Q: The target is a bacterial histidine kinase/HSP90-like ATPase domain-containing protein, possibly just one domain of it: MRYGKETKLGTSDVLDKSEEYFGEGGLGLELVSRDDCCISLVGGGGHVTVTVSEGEKTSVDLETREWDYHVKKFMADELK

The starting design is an 84-residue minibinder: GKPEIRMYTDENDLLNVKVTNFSEESKAKILAVVAKYAGMPVEELKKKRPKFFNQGGDIEFEIDDEEYLGHEAMRELTKILRAA

Predicted complex (target, then binder):
Amino acid sequence: MRYGKETKLGTSDVLDKSEEYFGEGGLGLELVSRDDCCISLVGGGGHVTVTVSEGEKTSVDLETREWDYHVKKFMADELK
Amino acid sequence: GKPEIRMYTDENDLLNVKVTNFSEESKAKILAVVAKYAGMPVEELKKKRPKFFNQGGDIEFEIDDEEYLGHEAMRELTKILRAA
């Protein structure tokens, strides 16, 4: 499914938190790619893709398979 | 378009759920799952989440507590999406 939230965090901060939460130090997904707009991770037969864009607040778009609950928790806990 | 369930947190920290391009039967199943885990009938859910159940076949509603959509609820919703 697809998820969205606006946050006061900067785009790089969102990508950093995404990598920390989903990646090796967190849920253990394998980092596939990261650039200025986007991070993509895979694991557990699924994936997480986070896309950020600048604005008055940072717009965060998350798309996932198999990690839906964790993405919801990430949005609630980390994107304030 | 293809069937889709989208979830967005709005400026009031309410979770918005938008349901697009499903059959009436599948939309009813989605609402039944949300109502089941929210612990209320669908009609009560509609009244407490007024930004929703709109015209034109697509539906949108708000959930004030993400706890309604725990692991089991999300698993059931993804099954409906994959079967559609």
């Amino acid at each position: 499914m697809r998820y969205g939230k606006e946050t006061k965090l900067g785009t790089s901060d969102v990508l950093d938190k995404s990598e920390e939460y989903f990646g090796e130090g967190g849920l253990g997904l394998e980092l596939v790619s990261r650039d200025d707009c986007c991070i993509s991770l895979v694991g557990g037969g699924g994936h997480v893709t986070v896309t950020v864009s600048e604005g008055e607040k940072t717009s965060v778009d998350l798309e996932t398979r198999e990690w839906d609950y964790h993405v919801k928790k990430f949005m609630a806990d980390e994107l304030k | 378009g293809k069937p889709e369930i989208r979830m967005y947190t709005d400026e009031n920290d309410l979770l918005n759920v938008k349901v697009t391009n499903f059959s009436e039967e599948s939309k009813a199943k989605i609402l039944a799952v949300v109502a089941k885990y929210a612990g209320m009938p669908v009609e009560e859910l509609k009244k407490k989440r007024p930004k929703f159940f709109n015209q034109g076949g697509d539906i949108e509603f708000e959930i004030d507590d993400e706890e309604y959509l725990g692991h089991e609820a999300m698993r059931e919703l993804t099954k409906i999406l994959r079967a559609a």

How does it sit?

A: The binder's first strand pairs with the target's, Met7 and Thr9 making backbone hydrogen bonds to target Arg2 and Gly4. Its third helix and a nearby loop lie against target Asp68, Tyr69 and Lys72. All structures and binding effects here are computed, not measured, and may be mistaken.

Q: Binder Met7 also packs against target Met1 and Tyr3. Does M7Y damage the interface?

A: Yes, binding likely suffers badly, and no reliable pose emerges. A rigid ring may not fit where flexible methionine does.

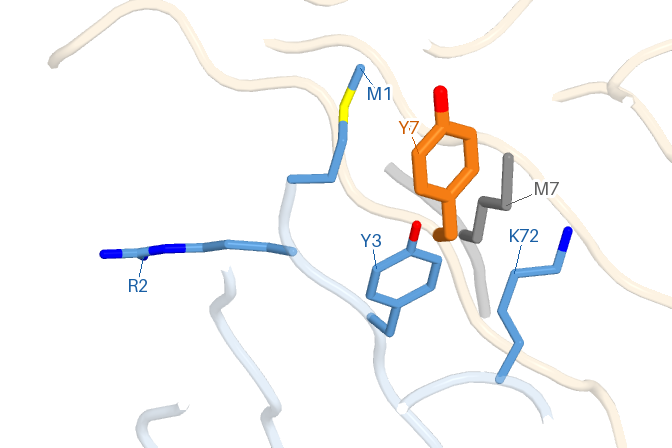
M7Y near target Met1, Arg2, Tyr3 and Lys72, with the old side chain gray, the new one orange and target residues blue. Each close-up shows one of several predicted models, with close polar atoms joined by dashes; only those that persist from model to model count as bonds in the text.

Q: Binder Leu77 grazes target Met1, which Met7 also touches. After M7F/L77V, is binding more or less avid?

A: Far less avid, it seems, with no dependable pose. Both mutants with a ring at position 7 fare poorly, though Val77 may share the blame here.

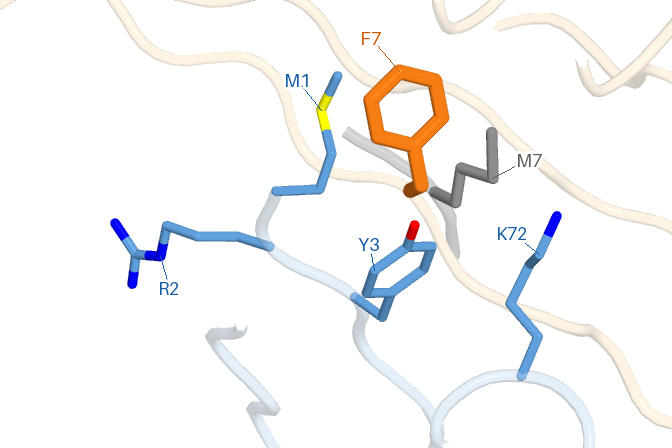
M7F near target Met1, Arg2, Tyr3 and Lys72.

Q: Binder Thr78 rests against target Asp68. What would you expect from T78M?

A: Expect much weaker binding, likely. The binder's placement becomes uncertain, perhaps because a long, greasy side chain is a poor neighbor for a carboxylate.

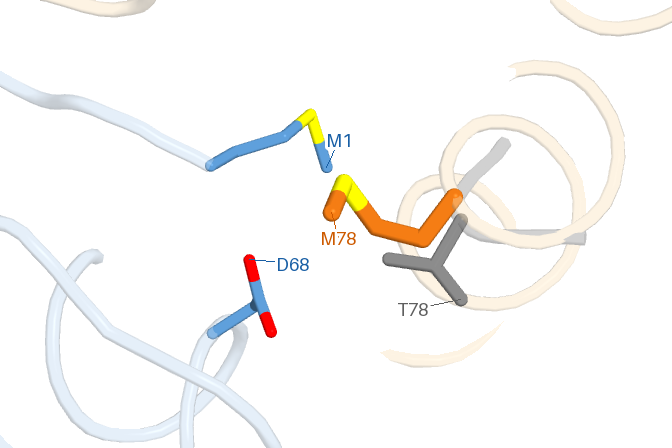
T78M overlaid on the earlier pose, near target Met1 and Asp68.

Q: At that same contact with target Asp68, is binding preserved, improved or reduced following T78N?

A: Reduced, by the prediction, though less than with methionine. Asparagine can donate hydrogen bonds, but there is no trustworthy pose to show whether it does.

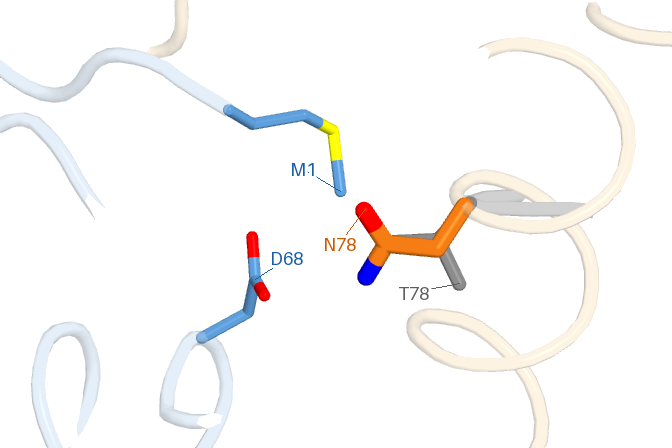
T78N near target Met1 and Asp68.

Q: Binder Arg6 lies against target Arg2, a like charge, and binder Glu66 makes a backbone hydrogen bond to target Lys72. How does R6Y/E66K compare with the running best?

A: It probably underperforms by a wide margin, and its pose is unresolved. Lys66 might repel target Lys72, but the swaps cannot be judged separately.

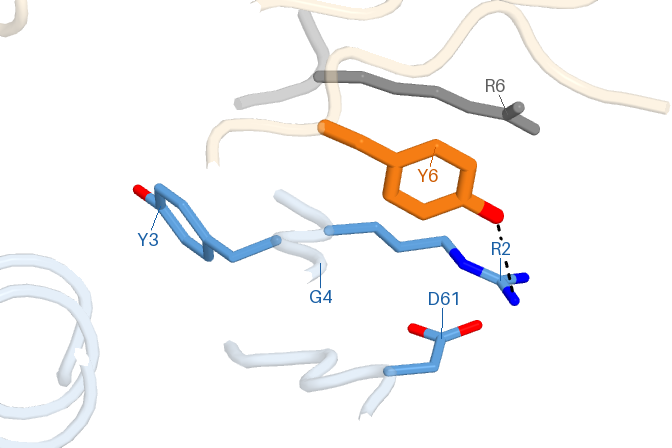
R6Y near target Arg2, Tyr3, Gly4 and Asp61.

Q: Binder Tyr8 touches target Gly4, Met74 touches target Tyr3 and Lys72, and Thr78 touches target Asp68. Does Y8M/M74L/T78N damage the interface?

A: No, it likely benefits binding, and this mutant becomes the running best. Met8 still covers target Gly4. Leu74 nestles among target Met1, Asp68, Tyr69 and Lys72, while Asn78 meets Met1 and hydrogen-bonds to Asp68.

Elsewhere, binder Glu4 and Arg6 form salt bridges with target Arg2 and Asp61 respectively, and binder Leu77 settles against target Met1, although binder Glu66 loses its hydrogen bond. Since T78N alone is unfavorable, any value it has seems to depend on the accompanying swaps.

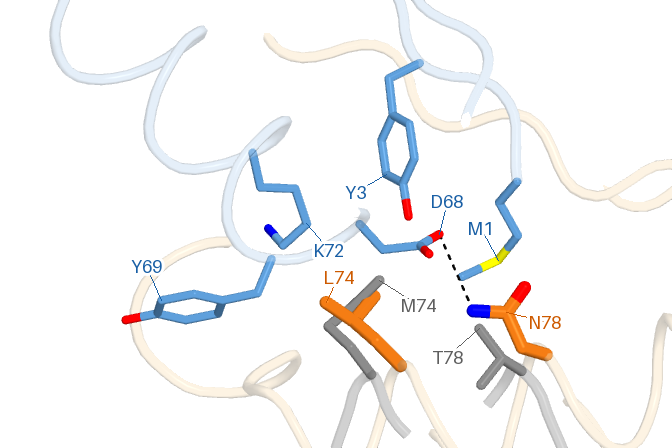
M74L and T78N near target Met1, Tyr3, Asp68, Tyr69 and Lys72.

Q: Binder Leu74 and Leu77 now both touch target Met1. After L74M/L77F, is binding more or less avid?

A: Much less avid, it seems. Met74 keeps only target Met1, losing Asp68, Tyr69 and Lys72, and Phe77 hardly reaches Met1. Together they may keep the helix from seating closely.

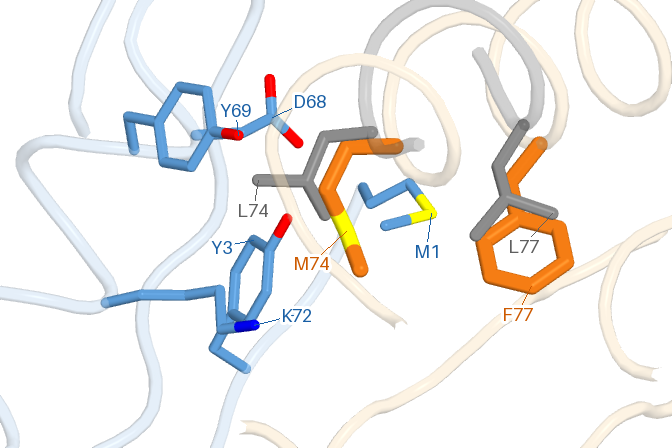
L74M and L77F near target Met1, Tyr3, Asp68, Tyr69 and Lys72.

Q: Binder Leu69, in the loop, just brushes target Lys72. What would you expect from L69N?

A: Expect far weaker binding, probably, with no settled pose. So light a contact hardly explains that; leucine may also help shape the loop.

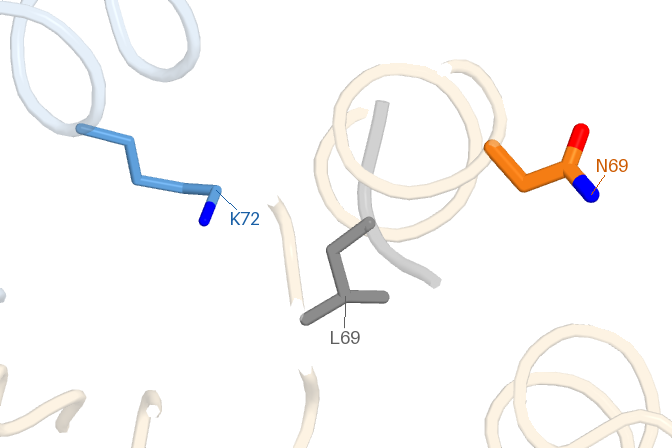
L69N overlaid on the earlier pose, near target Lys72.

Q: Besides Leu69 by target Lys72, the binder has Asn78 hydrogen-bonded to target Asp68. Is binding preserved, improved or reduced following L69V/N78L?

A: Sharply reduced, the prediction says, and the pose is unreliable. Leucine's side chain cannot make that hydrogen bond, and valine has a shorter reach in the loop. Either could matter.

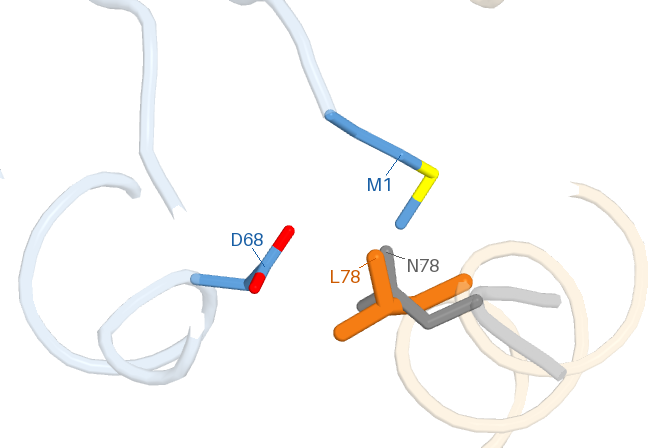
N78L overlaid on the earlier pose, near target Met1 and Asp68.

Q: Binder Arg6 touches target Arg2 and pairs with target Asp61, while binder His71 leans on target Tyr69. Evaluate R6D/H71D against the running best.

A: It probably underperforms. Asp6 still touches target Arg2, and Asp71 target Tyr69, but the bridge to Asp61 disappears, as does binder Glu4's bridge to Arg2. Those losses may outweigh the relief of separating two positive charges, though Asp71 could contribute too.

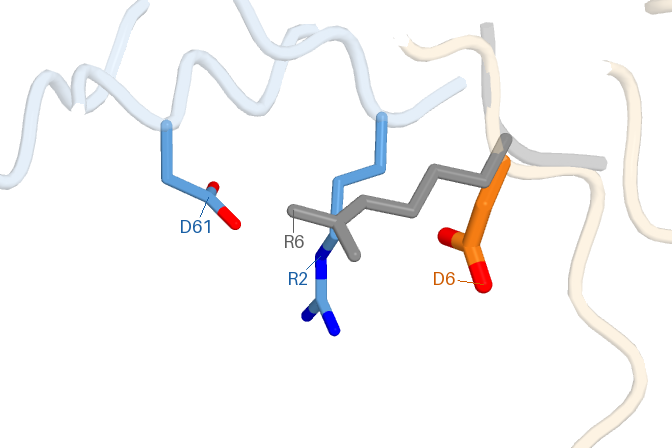
R6D near target Arg2 and Asp61.

Q: Binder Leu77 sits against target Met1. Does L77I damage the interface?

A: Yes, binding likely suffers. Ile77 still touches Met1, and binder Glu66 even gains a salt bridge to target Lys72, so the contacts do not explain the drop. Isoleucine's branch near the backbone may suit this helix less well.

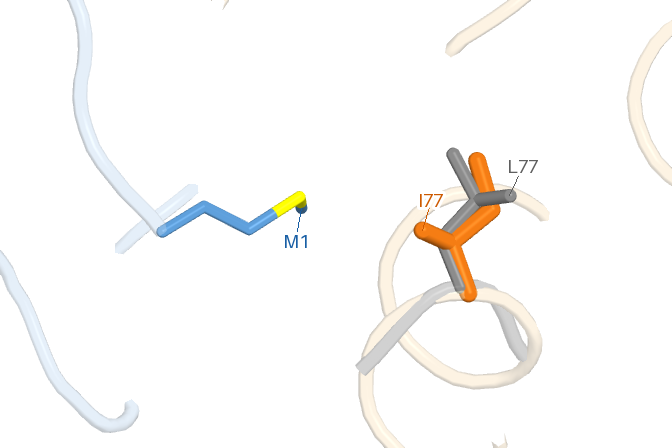
L77I near target Met1.

Q: Binder Asn78 contacts target Met1 and Asp68. After N78V alone, is binding more or less avid?

A: Less avid, it seems. The binder adopts a different pose, with Val78 against target Cys37. The hydrogen bond to Asp68, which valine cannot supply, may help hold the original arrangement.

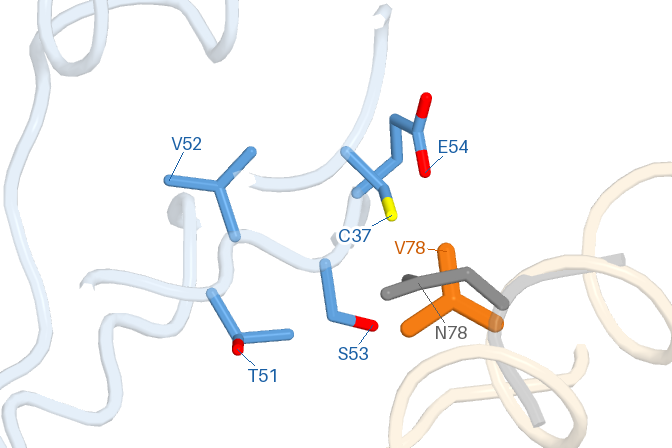
N78V with the old binder overlaid on the new pose, near target Cys37, Thr51, Val52, Ser53 and Glu54.

Q: Binder Leu74 touches target Met1, Asp68, Tyr69 and Lys72. What would you expect from L74M by itself?

A: Expect weaker binding, likely. Met74 reaches target Met1, Tyr3, Asp68 and Lys72, and binder Leu69 gains a backbone hydrogen bond to Lys72. But both Met74 and binder His71 are now off target Tyr69, suggesting that leucine seats the helix better. The drop is smaller than with L74M/L77F, which points to an added cost from Phe77.

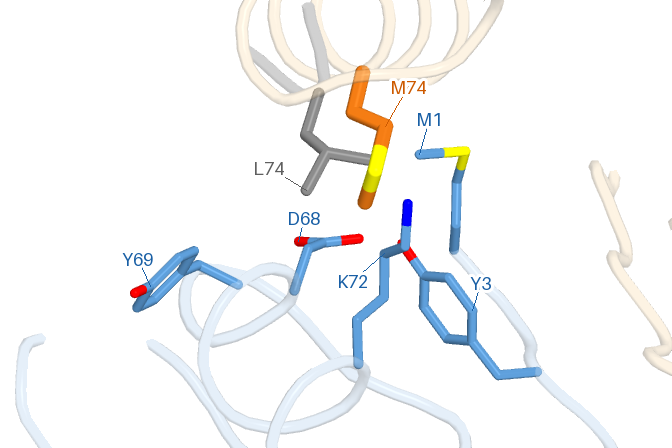
L74M near target Met1, Tyr3, Asp68, Tyr69 and Lys72.

Q: Binder His71 lies against target Tyr69. Is binding preserved, improved or reduced following H71Q?

A: Preserved, as modelled, so the running best keeps histidine. Gln71 maintains the contact, and binder Glu4 also packs against target Arg2. A polar side chain of similar reach apparently serves without a ring.

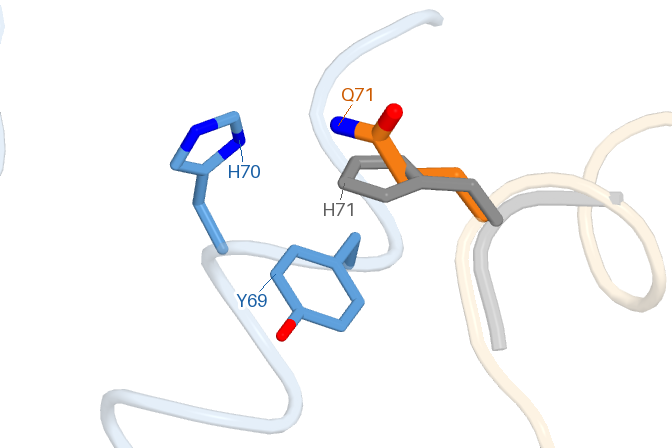
H71Q near target Tyr69 and His70.

Q: Binder Met8 covers target Gly4. Binder Arg82 forms a salt bridge with target Glu66 but is close to target Arg65. How does M8T/R82E compare with the running best?

A: It probably outperforms it, and both swaps are carried forward. Thr8 keeps the Gly4 contact, and threonine generally suits strands. Glu82 trades partners, pairing with target Arg65 while lying near the like charge of target Glu66. Neither swap can be credited alone.

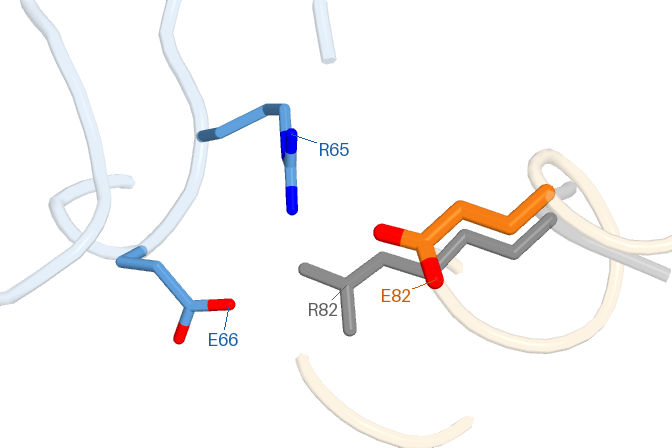
R82E near target Arg65 and Glu66.

Q: Binder Thr9 is held to target Gly4 by a backbone hydrogen bond. Does T9W damage the interface?

A: No, it likely benefits binding, giving a new running best. Trp9 keeps that bond and spreads over target Tyr3, Lys5, Lys72, Met75 and Ala76, while binder Asp13 gains a salt bridge to Lys5. Reaching from the target's strand across to its helix plausibly accounts for the gain.

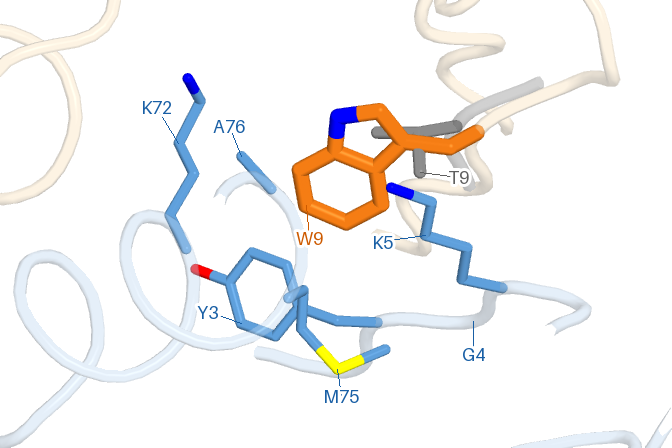
T9W near target Tyr3, Gly4, Lys5, Lys72, Met75 and Ala76.

Q: Binder Leu69 now rests on target Lys72. After L69E, is binding more or less avid?

A: Less avid, it seems. Despite the opposite charges, Glu69 makes no lasting contact with the target. Leucine may do better by lying along the lysine's hydrocarbon stem or by supporting the loop.

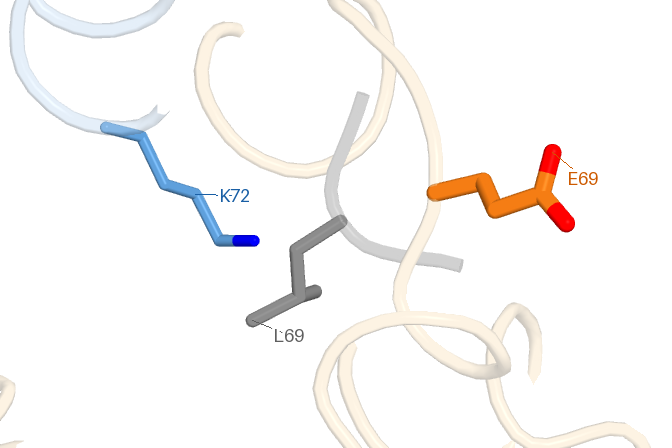
L69E near target Lys72.

Q: Binder Trp9 spans target Tyr3, Lys5, Lys72, Met75 and Ala76. What would you expect from W9Q?

A: Expect roughly unchanged binding, so tryptophan stays. Gln9 keeps the backbone bond to target Gly4, touches Lys5 and Ala76, and hydrogen-bonds to Lys5 and the backbone of Ala76. Polar bonds seem to compensate for lost packing, so reach may matter more than aromaticity.

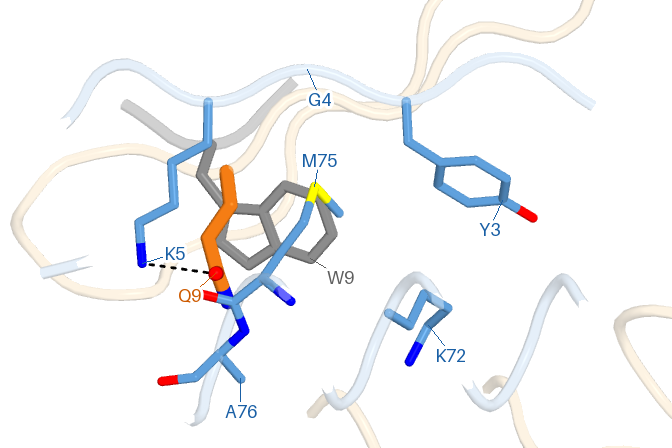
W9Q near target Tyr3, Gly4, Lys5, Lys72, Met75 and Ala76.

Q: Which design is best overall?

A: The one carrying Y8T/T9W/M74L/T78N/R82E relative to the start: GKPEIRMTWDENDLLNVKVTNFSEESKAKILAVVAKYAGMPVEELKKKRPKFFNQGGDIEFEIDDEEYLGHEALRELNKILEAA

It is predicted to bind far better than the starting design, with a confidently modelled interface. In this model, binder Glu82 remains near target Glu66 but its bridge to target Arg65 is absent, so that pairing is doubtful.

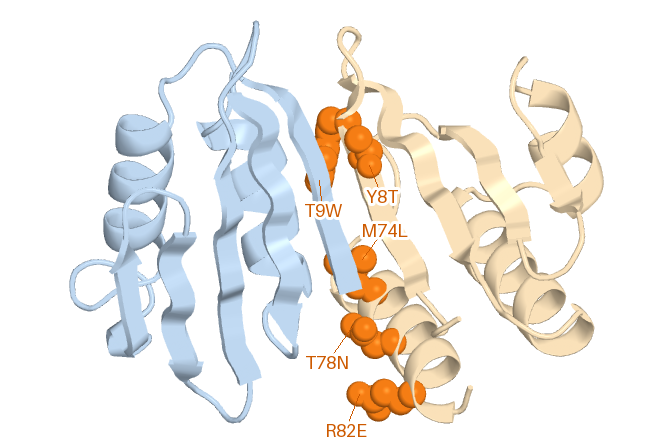
The final complex, with the target pale blue, the binder pale orange and side chains that differ from the start as orange spheres.

Q: What does this target want from a binder?

A: The predictions favor a strand that pairs with target Arg2 and Gly4, with flexible methionine at binder position 7 and a far-reaching residue, tryptophan or glutamine, at 9. Binder Glu4, Arg6 and Asp13 flank that pairing with salt bridges to target Arg2, Asp61 and Lys5.

On the binder's helix, they favor leucines at 74 and 77 around target Met1 and, in that setting, asparagine at 78 to hydrogen-bond with target Asp68. Histidine or glutamine at 71 suits target Tyr69, and leucine at loop position 69 suits target Lys72. Binder Thr8 and Glu82 are supported only as a pair.

They disfavor rings at binder position 7, polar replacements at 69, methionine at 74, isoleucine or phenylalanine at 77 and greasy side chains at 78. Replacing Arg6 also looks risky, although it is only ever swapped alongside another residue.